The target is NblA, a small cyanobacterial protein involved in degrading phycobilisomes.

Target sequence: MLIREIVQQALKTRYLTREAEDQLRQLLRSKYDSQDLQAFMNLQNAVMEGQVQQESRPFLDNLLILRDDKLSCI

The starting binder, a nanobody: EVQLVESGGGLVQPGGSLRLSCAASGFTFSSYSMSWVRQAPGKGLEWIGRIDSGGSTKYNPSLQSLVTISRDNSKNTLYLQMNSLRAEDTATYYCARGDGDTVLLYYWGQGTTVTVSS

Predicted complex (target, then binder):
């Protein structure tokens, strides 16, 4: 499964599962092209803007360019 | 608190070189992967590359001949060397913290702006 396919599914459902995150981690360690990197950066932006929720980080309210410890990193 | 502060941006002529710095505080810098990301005016985020805690780098293939990422753990500082700059490299440049194997970047600096005049 390609990075871009995982990203499109997460954008469509507005939800990034732990399984999808694990798959992305593995794929980003191997070979990828610039199209896959752009897709991944689109996902990064969508999470930062609150358009996609992460299963691994529920209740993340202020992700956009955060520089303090108010992220819930328990 | 985690803080990342970029510096070194400015106006540069085409063909020039520039080194950006990112000062890190509030965490054990040497234990984390660090990334550079840029955003051209009116465009989306573009990943430049990352450097892990052991110093191994990985780059966006479209940029790898133009950039070099390095770190100095004794100074808690991340660097981005850019060469042969073009107008299309005009952007705000951000450093961001990775967490070893995490795929998403959670801590970002405010960015430093590079303008390449044509």
């Amino acid at each position: 499964m390609l990075i871009r396919e995982i990203v499109q599914q997460a954008l469509k459902t507005r939800y990034l599962t732990r399984e999808a995150e694990d798959q992305l981690r593995q794929l980003l360690r191997s070979k990828y092209d610039s199209q896959d990197l752009q897709a991944f950066m689109n996902l990064q932006n969508a999470v930062m803007e609150g358009q996609v929720q992460q299963e691994s980080r529920p209740f993340l309210d202020n992700l956009l360019i955060l520089r303090d410890d108010k992220l819930s990193c328990i | 608190e985690v803080q990342l502060v970029e510096s070194g941006g400015g106006l540069v002529q085409p063909g020039g070189s520039l080194r950006l710095s990112c000062a890190a505080s509030g965490f054990t810098f040497s234990s984390y992967s660090m990334s550079w990301v840029r955003q051209a005016p009116g465009k989306g985020l573009e990943w430049i590359g990352r450097i892990d805690s052991g110093g191994s780098t990985k780059y966006n293939p479209s940029l790898q001949s133009l950039v070099t990422i390095s770190r100095d753990n004794s100074k808690n500082t991340l660097y981005l060397q850019m060469n042969s700059l073009r107008a299309e490299d005009t952007a705000t440049y951000y450093c961001a913290r990775g967490d070893g194997d995490t795929v998403l970047l959670y801590y970002w600096g405010q960015g430093t702006t590079v303008t390449v005049s044509s």

The site is largely helical. The target's nonpolar Leu28, Leu37, Phe40, Met41 and Val47 lie among polar residues such as Glu21, Arg25, Arg29 and Gln44, and the starting binder meets them with CDR2, CDR3 and its framework. Numbering runs sequentially along each chain, not by an antibody scheme. All structures and binding outcomes here are computed, not measured.

Problem: Is complex formation predicted to be favoured or disfavoured by T102S, in CDR3?

Solution: Favoured. Thr102 only grazes the target's Arg25, whereas serine hydrogen-bonds to its Glu21. Shedding a methyl group may let the hydroxyl reach that carboxylate. This variant becomes the current lead.

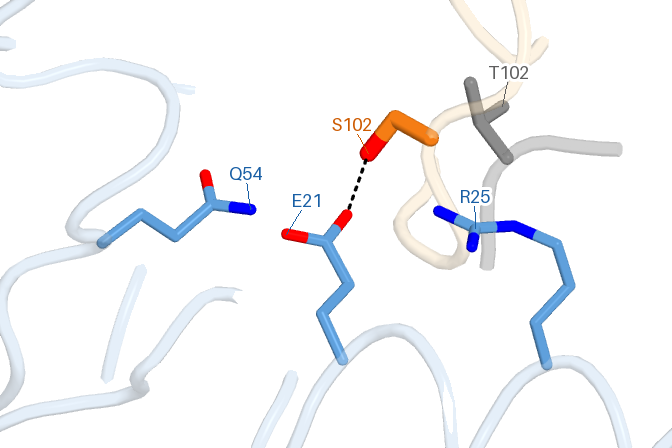
T102S, with the old side chain gray, the new one orange, and target Glu21, Arg25 and Gln54 blue. Throughout, dashed lines are the polar contacts of just the one model drawn; only those that persist from model to model count as bonds in the text.

Problem: What is the expected binding outcome of S33D, in CDR1?

Solution: Probably diminished binding, so the current lead stays. Neither residue touches the target steadily. Elsewhere, binder Leu45 loses contact with target Asn45, and binder Lys58 loses its hydrogen bond to target Leu28, suggesting an indirect effect.

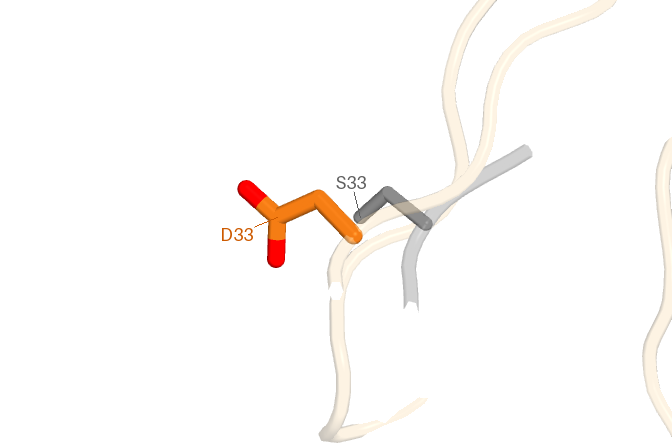
S33D, with no target residue near enough to draw.

Problem: Weaker or stronger: the binder with K58R, in CDR2?

Solution: Neither; predicted binding is about the same. Arginine preserves lysine's hydrogen bonds to the target backbone at Leu28 and Ser30, though not its packing against Tyr32. Either long, positively charged donor seems to serve, and Lys58 stays.

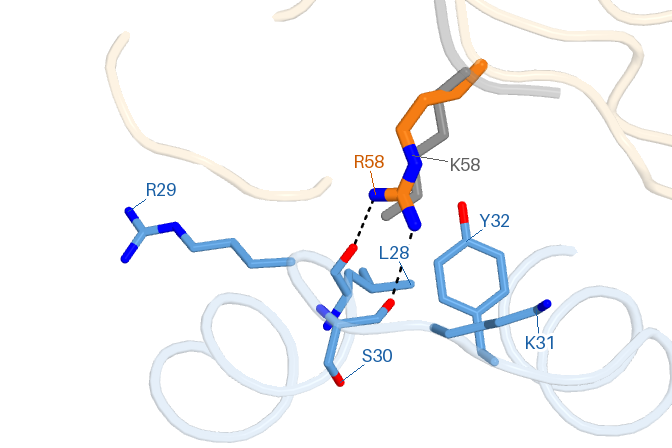
K58R beside target Leu28, Ser30 and Tyr32.

Problem: Is this binder improved by Y106W, in CDR3?

Solution: It appears not; predicted binding worsens sharply. Tyr106 hydrogen-bonds to target Gln54 and rests against Gln54 and Arg57. With tryptophan, the binder cannot be placed reliably, perhaps because the larger ring fits poorly.

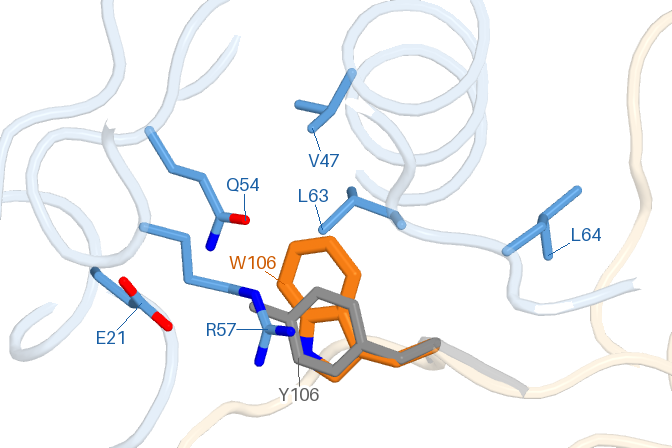
Y106W overlaid on the earlier pose, near target Gln54 and Arg57.

Problem: Would you expect K58L, in CDR2, to help this binder engage the target?

Solution: No, it should hinder engagement greatly, and no dependable complex emerges. Unlike lysine and arginine, leucine has no side-chain donor for the target backbone, which plausibly explains the loss.

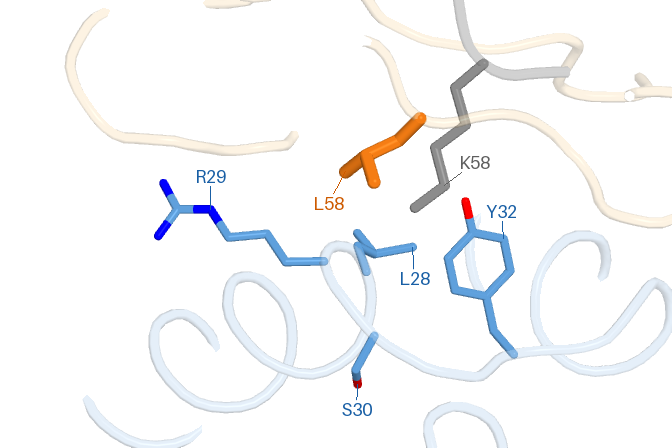
K58L beside target Leu28, Ser30 and Tyr32.

Problem: Is modelled complex formation favoured or disfavoured by L105I, in CDR3?

Solution: Strongly disfavoured. Leu105 hydrogen-bonds through its backbone to target Gln44, while the variant has no clear binding arrangement. Isoleucine has the same backbone atoms, but its branching close to the main chain may distort the loop.

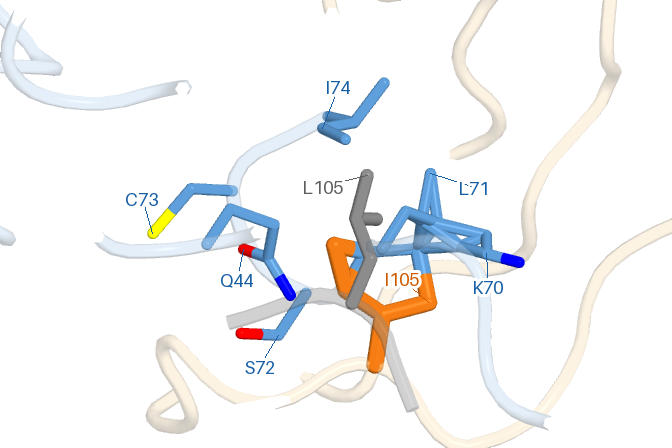
L105I with target Gln44, Leu71 and Ile74.

Problem: What is the expected binding outcome of S102W, in CDR3?

Solution: Probably much diminished binding. The replacement removes the hydroxyl that bonds to target Glu21, and the binder's placement becomes uncertain. A bulky indole may not fit here.

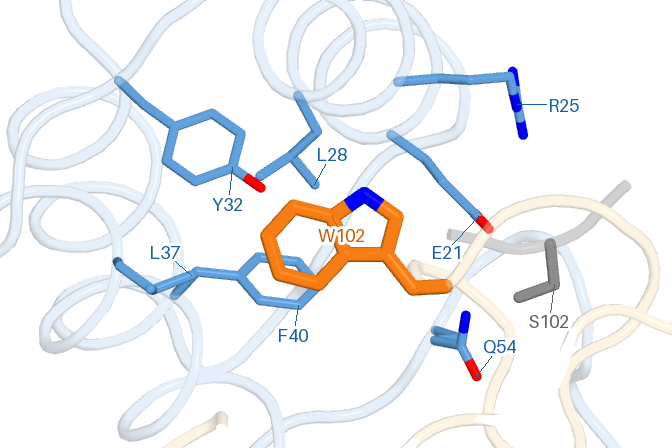
S102W overlaid on the earlier pose, near target Glu21, Arg25 and Phe40.

Problem: Weaker or stronger: the binder with V103Q+L104T+L105Y, all in CDR3?

Solution: Much weaker, by prediction, with no trustworthy structure. Val103 and Leu104 normally cover target Phe40 and its neighbours, so polar replacements probably sacrifice hydrophobic packing. The trial cannot apportion blame among the three changes.

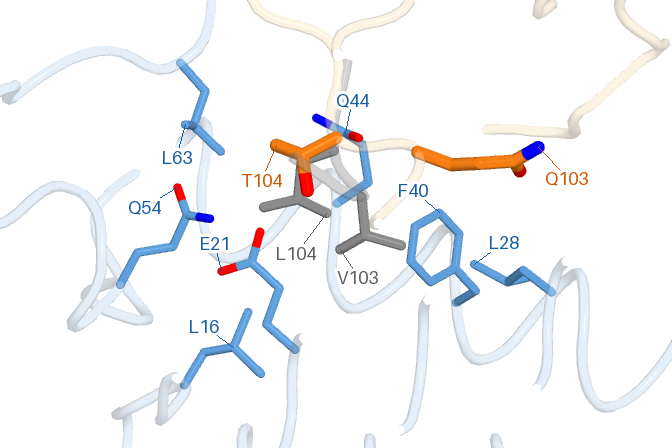
V103Q and L104T overlaid on the earlier pose, near target Leu28, Phe40 and Gln44.

Problem: Is this binder improved by Y106F, in CDR3?

Solution: It appears not; computed binding falls steeply, and no reliable complex is found. Phenylalanine keeps the ring but cannot make a side-chain hydrogen bond to target Gln54, suggesting that tyrosine's hydroxyl matters in this design.

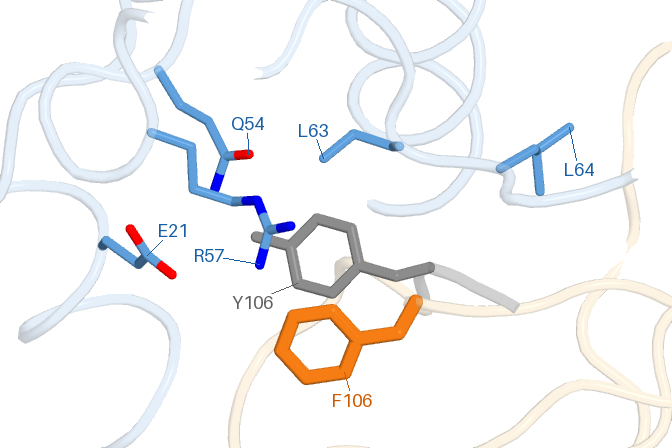
Y106F overlaid on the earlier pose, near target Gln54 and Arg57.

Problem: Would you expect S33D+K58R+V103P, one in each CDR, to help engagement?

Solution: Yes, it should help, and all three enter the current lead. Pro103 keeps valine's packing against target Glu21, Leu24, Arg25 and Phe40 and adds Leu28, but gives up a backbone hydrogen bond to Glu21. Arg58 trades lysine's contacts for packing against target Arg29 and a bond to its backbone, while Asp33 merely brushes Arg29.

Binder Pro61 and Tyr106 gain contacts with target Tyr32 and Leu64 respectively, and binder Asp101 loses its backbone bond to target Arg25. Proline may stiffen CDR3 usefully, since neither companion helps alone, but it is never tested separately.

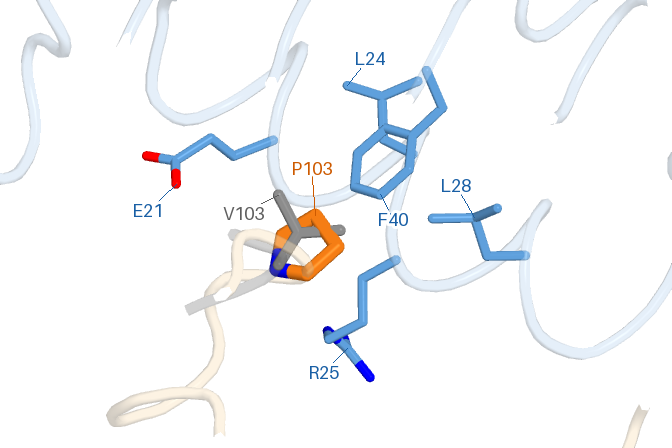
V103P among target Glu21, Leu24, Arg25, Leu28 and Phe40.

Problem: Is complex formation predicted to be favoured or disfavoured by S102L, in CDR3?

Solution: Disfavoured. Leucine leans on target Arg57 in place of serine's hydrogen bond to Glu21, and binder Tyr106 loses a hydrogen bond to Arg57. The new packing apparently fails to repay those polar contacts.

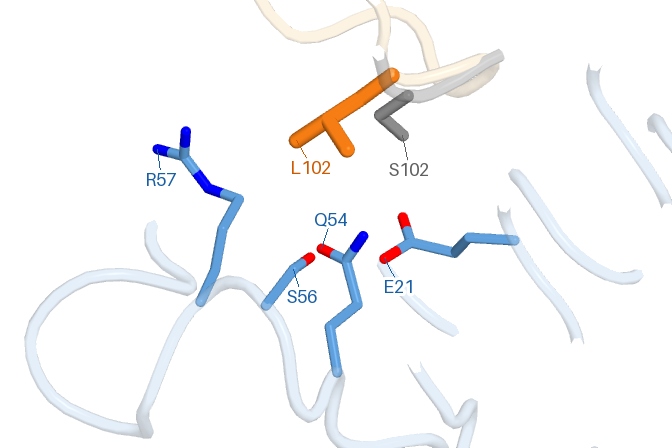
S102L near target Glu21 and Arg57.

Problem: What is the expected binding outcome of D52W, in CDR2?

Solution: Probably improved binding. Asp52 has no steady target partner, whereas tryptophan lies against target Arg29; a broad aromatic face often suits arginine's flat, charged group. Binder Trp47 also gains contact with target Phe40, and binder Pro61 with target Asp33. D52W joins the current lead.

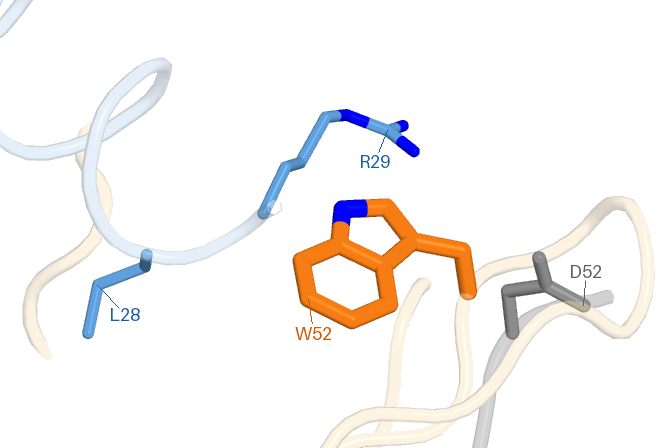
D52W beside target Leu28 and Arg29.

Problem: Weaker or stronger: the binder with R58W, in CDR2?

Solution: Predicted to be much weaker. Tryptophan packs against target Tyr32 and Leu37 but lacks arginine's bond to the Arg29 backbone. The binder shifts, and its Tyr59, Asn60 and Pro61 lose contacts with target Tyr32 and Ser34. A flexible, charged donor may anchor this whole stretch.

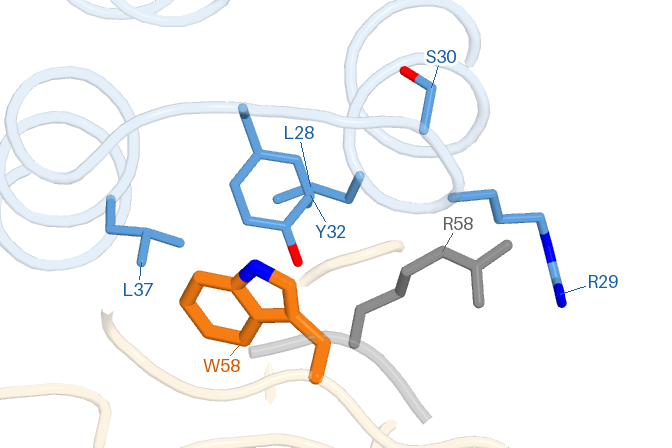
R58W near target Arg29, Tyr32 and Leu37.

Problem: Is the current lead, now carrying Pro103 and Trp52, improved by Y106W?

Solution: It appears not; predicted binding again drops sharply, leaving the complex poorly defined. Here Tyr106 only packs against target Arg57, so a lost hydrogen bond to the target cannot explain the result. Ring shape may matter too.

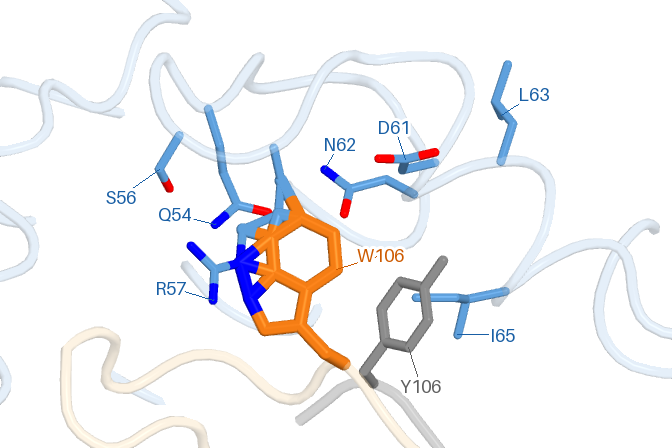
Y106W near target Gln54, Arg57 and Ile65.

Problem: Would you expect L104R, in CDR3, to help engagement?

Solution: No, it should hinder engagement severely. Leu104 nestles among target Phe40, Leu43, Gln44, Val47 and Gln54, while the variant finds no convincing placement. Burying a charge in this largely nonpolar patch is probably costly.

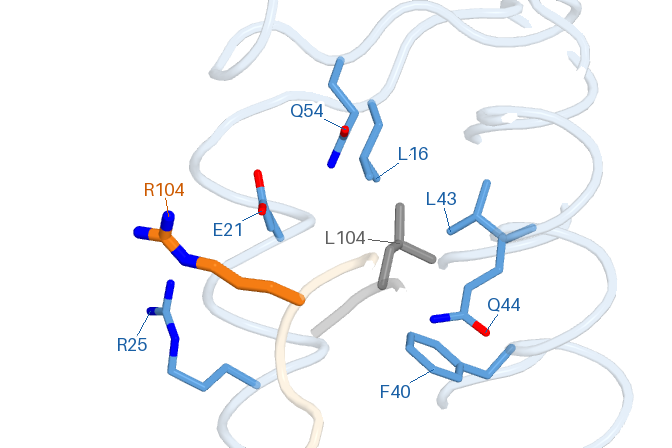
L104R with target Phe40, Leu43 and Gln44.

Problem: Is modelled complex formation favoured or disfavoured by D101W+S102H+Y106Q, all in CDR3?

Solution: Strongly disfavoured. Trp101 only skims target Arg25, to which Asp101 makes a backbone bond in the current lead. His102 leaves target Glu21 for Ser56 and Arg57, and Gln106 hydrogen-bonds to Arg57. The binder shifts, losing packing against target Phe40, Arg29 and Asp33. The new bonds seem not to compensate, though no single replacement can be blamed.

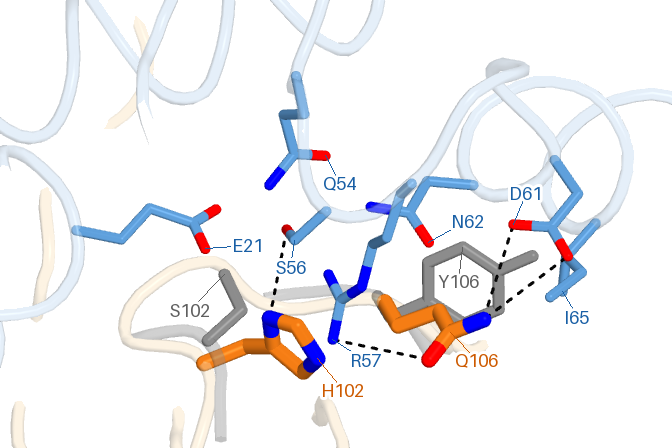
Y106Q and S102H near target Glu21, Ser56 and Arg57.

Problem: What is the expected binding outcome of R58F+D101Q+L105F, spanning CDR2 and CDR3?

Solution: Probably much diminished binding. Phe105 keeps the backbone bond to target Gln44 and adds packing against Phe40 and Met41, while Phe58 touches target Tyr32 and Leu37. However, binder positions 58, 59, 101 and 102 lose hydrogen bonds, which together may outweigh the added packing.

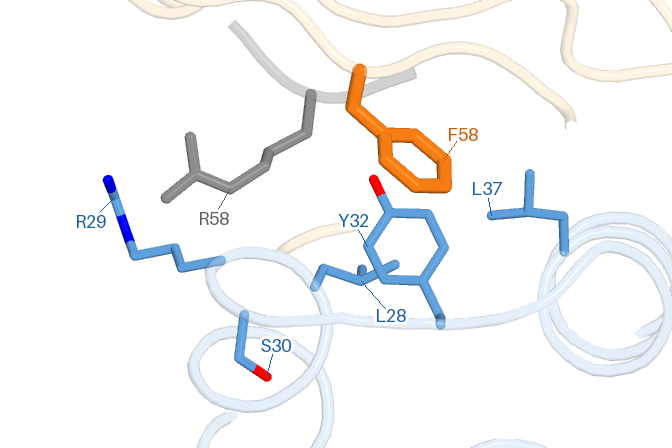
R58F near target Arg29, Tyr32 and Leu37.

Problem: Weaker or stronger: the binder with P103A+L105V+Y107S, all in CDR3?

Solution: Far weaker in the prediction, with no well-defined complex. Alanine offers less surface than proline to target Leu24 and Phe40, valine branches like isoleucine beside the bond to target Gln44, and serine removes a ring that scarcely reaches target Ile65. Any of these could contribute.

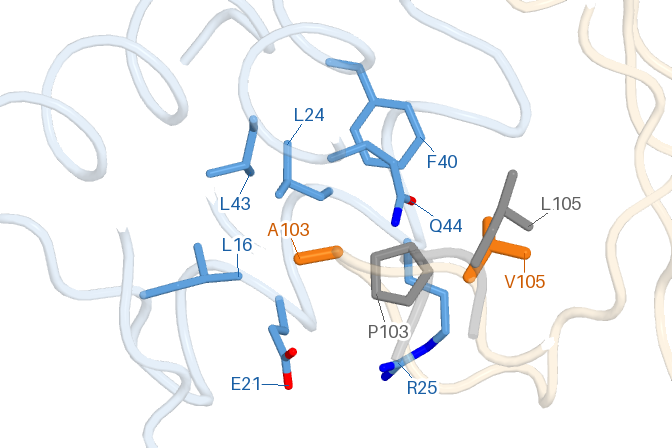
P103A and L105V overlaid on the earlier pose, near target Leu24, Phe40 and Gln44.

The best design overall carries S33D+D52W+K58R+T102S+V103P. It is predicted to bind far better than the starting nanobody, with a confidently modelled interface.

Final sequence: EVQLVESGGGLVQPGGSLRLSCAASGFTFSSYDMSWVRQAPGKGLEWIGRIWSGGSTRYNPSLQSLVTISRDNSKNTLYLQMNSLRAEDTATYYCARGDGDSPLLYYWGQGTTVTVSS

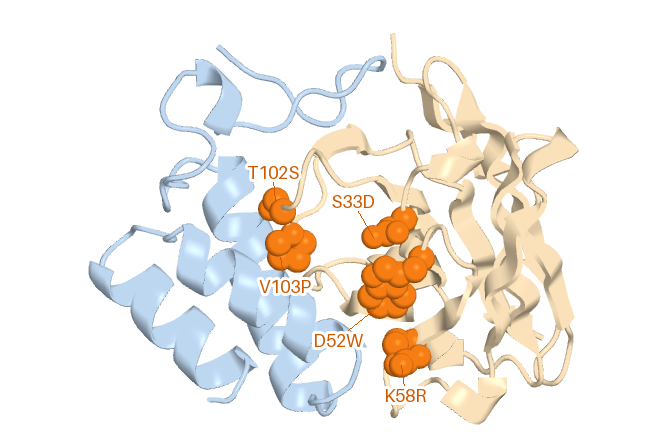
The final complex, with the target pale blue, the binder pale orange and side chains that differ from the start as orange spheres.

The predictions favour a binder that covers the target's nonpolar patch around Phe40 with Pro103 and Leu104, supported by framework Val37, Leu45 and Trp47 on target Met41 and by Trp108 on target Met48. Elsewhere in CDR3, they prefer a small serine at 102 for target Glu21, leucine at 105 with its backbone bonded to target Gln44, and tyrosine at 106 beside target Arg57. In CDR2, they favour tryptophan at 52 against target Arg29, and arginine or lysine at 58 to bond to the target backbone.

They argue against hydrophobic replacements at binder position 58, bulk at 102, positive charge at 104, branching near the backbone at 105, and even close aromatic relatives at 106. Extra packing tends not to pay when it costs established hydrogen bonds, and a replacement that fares poorly alone can still belong to a favoured combination.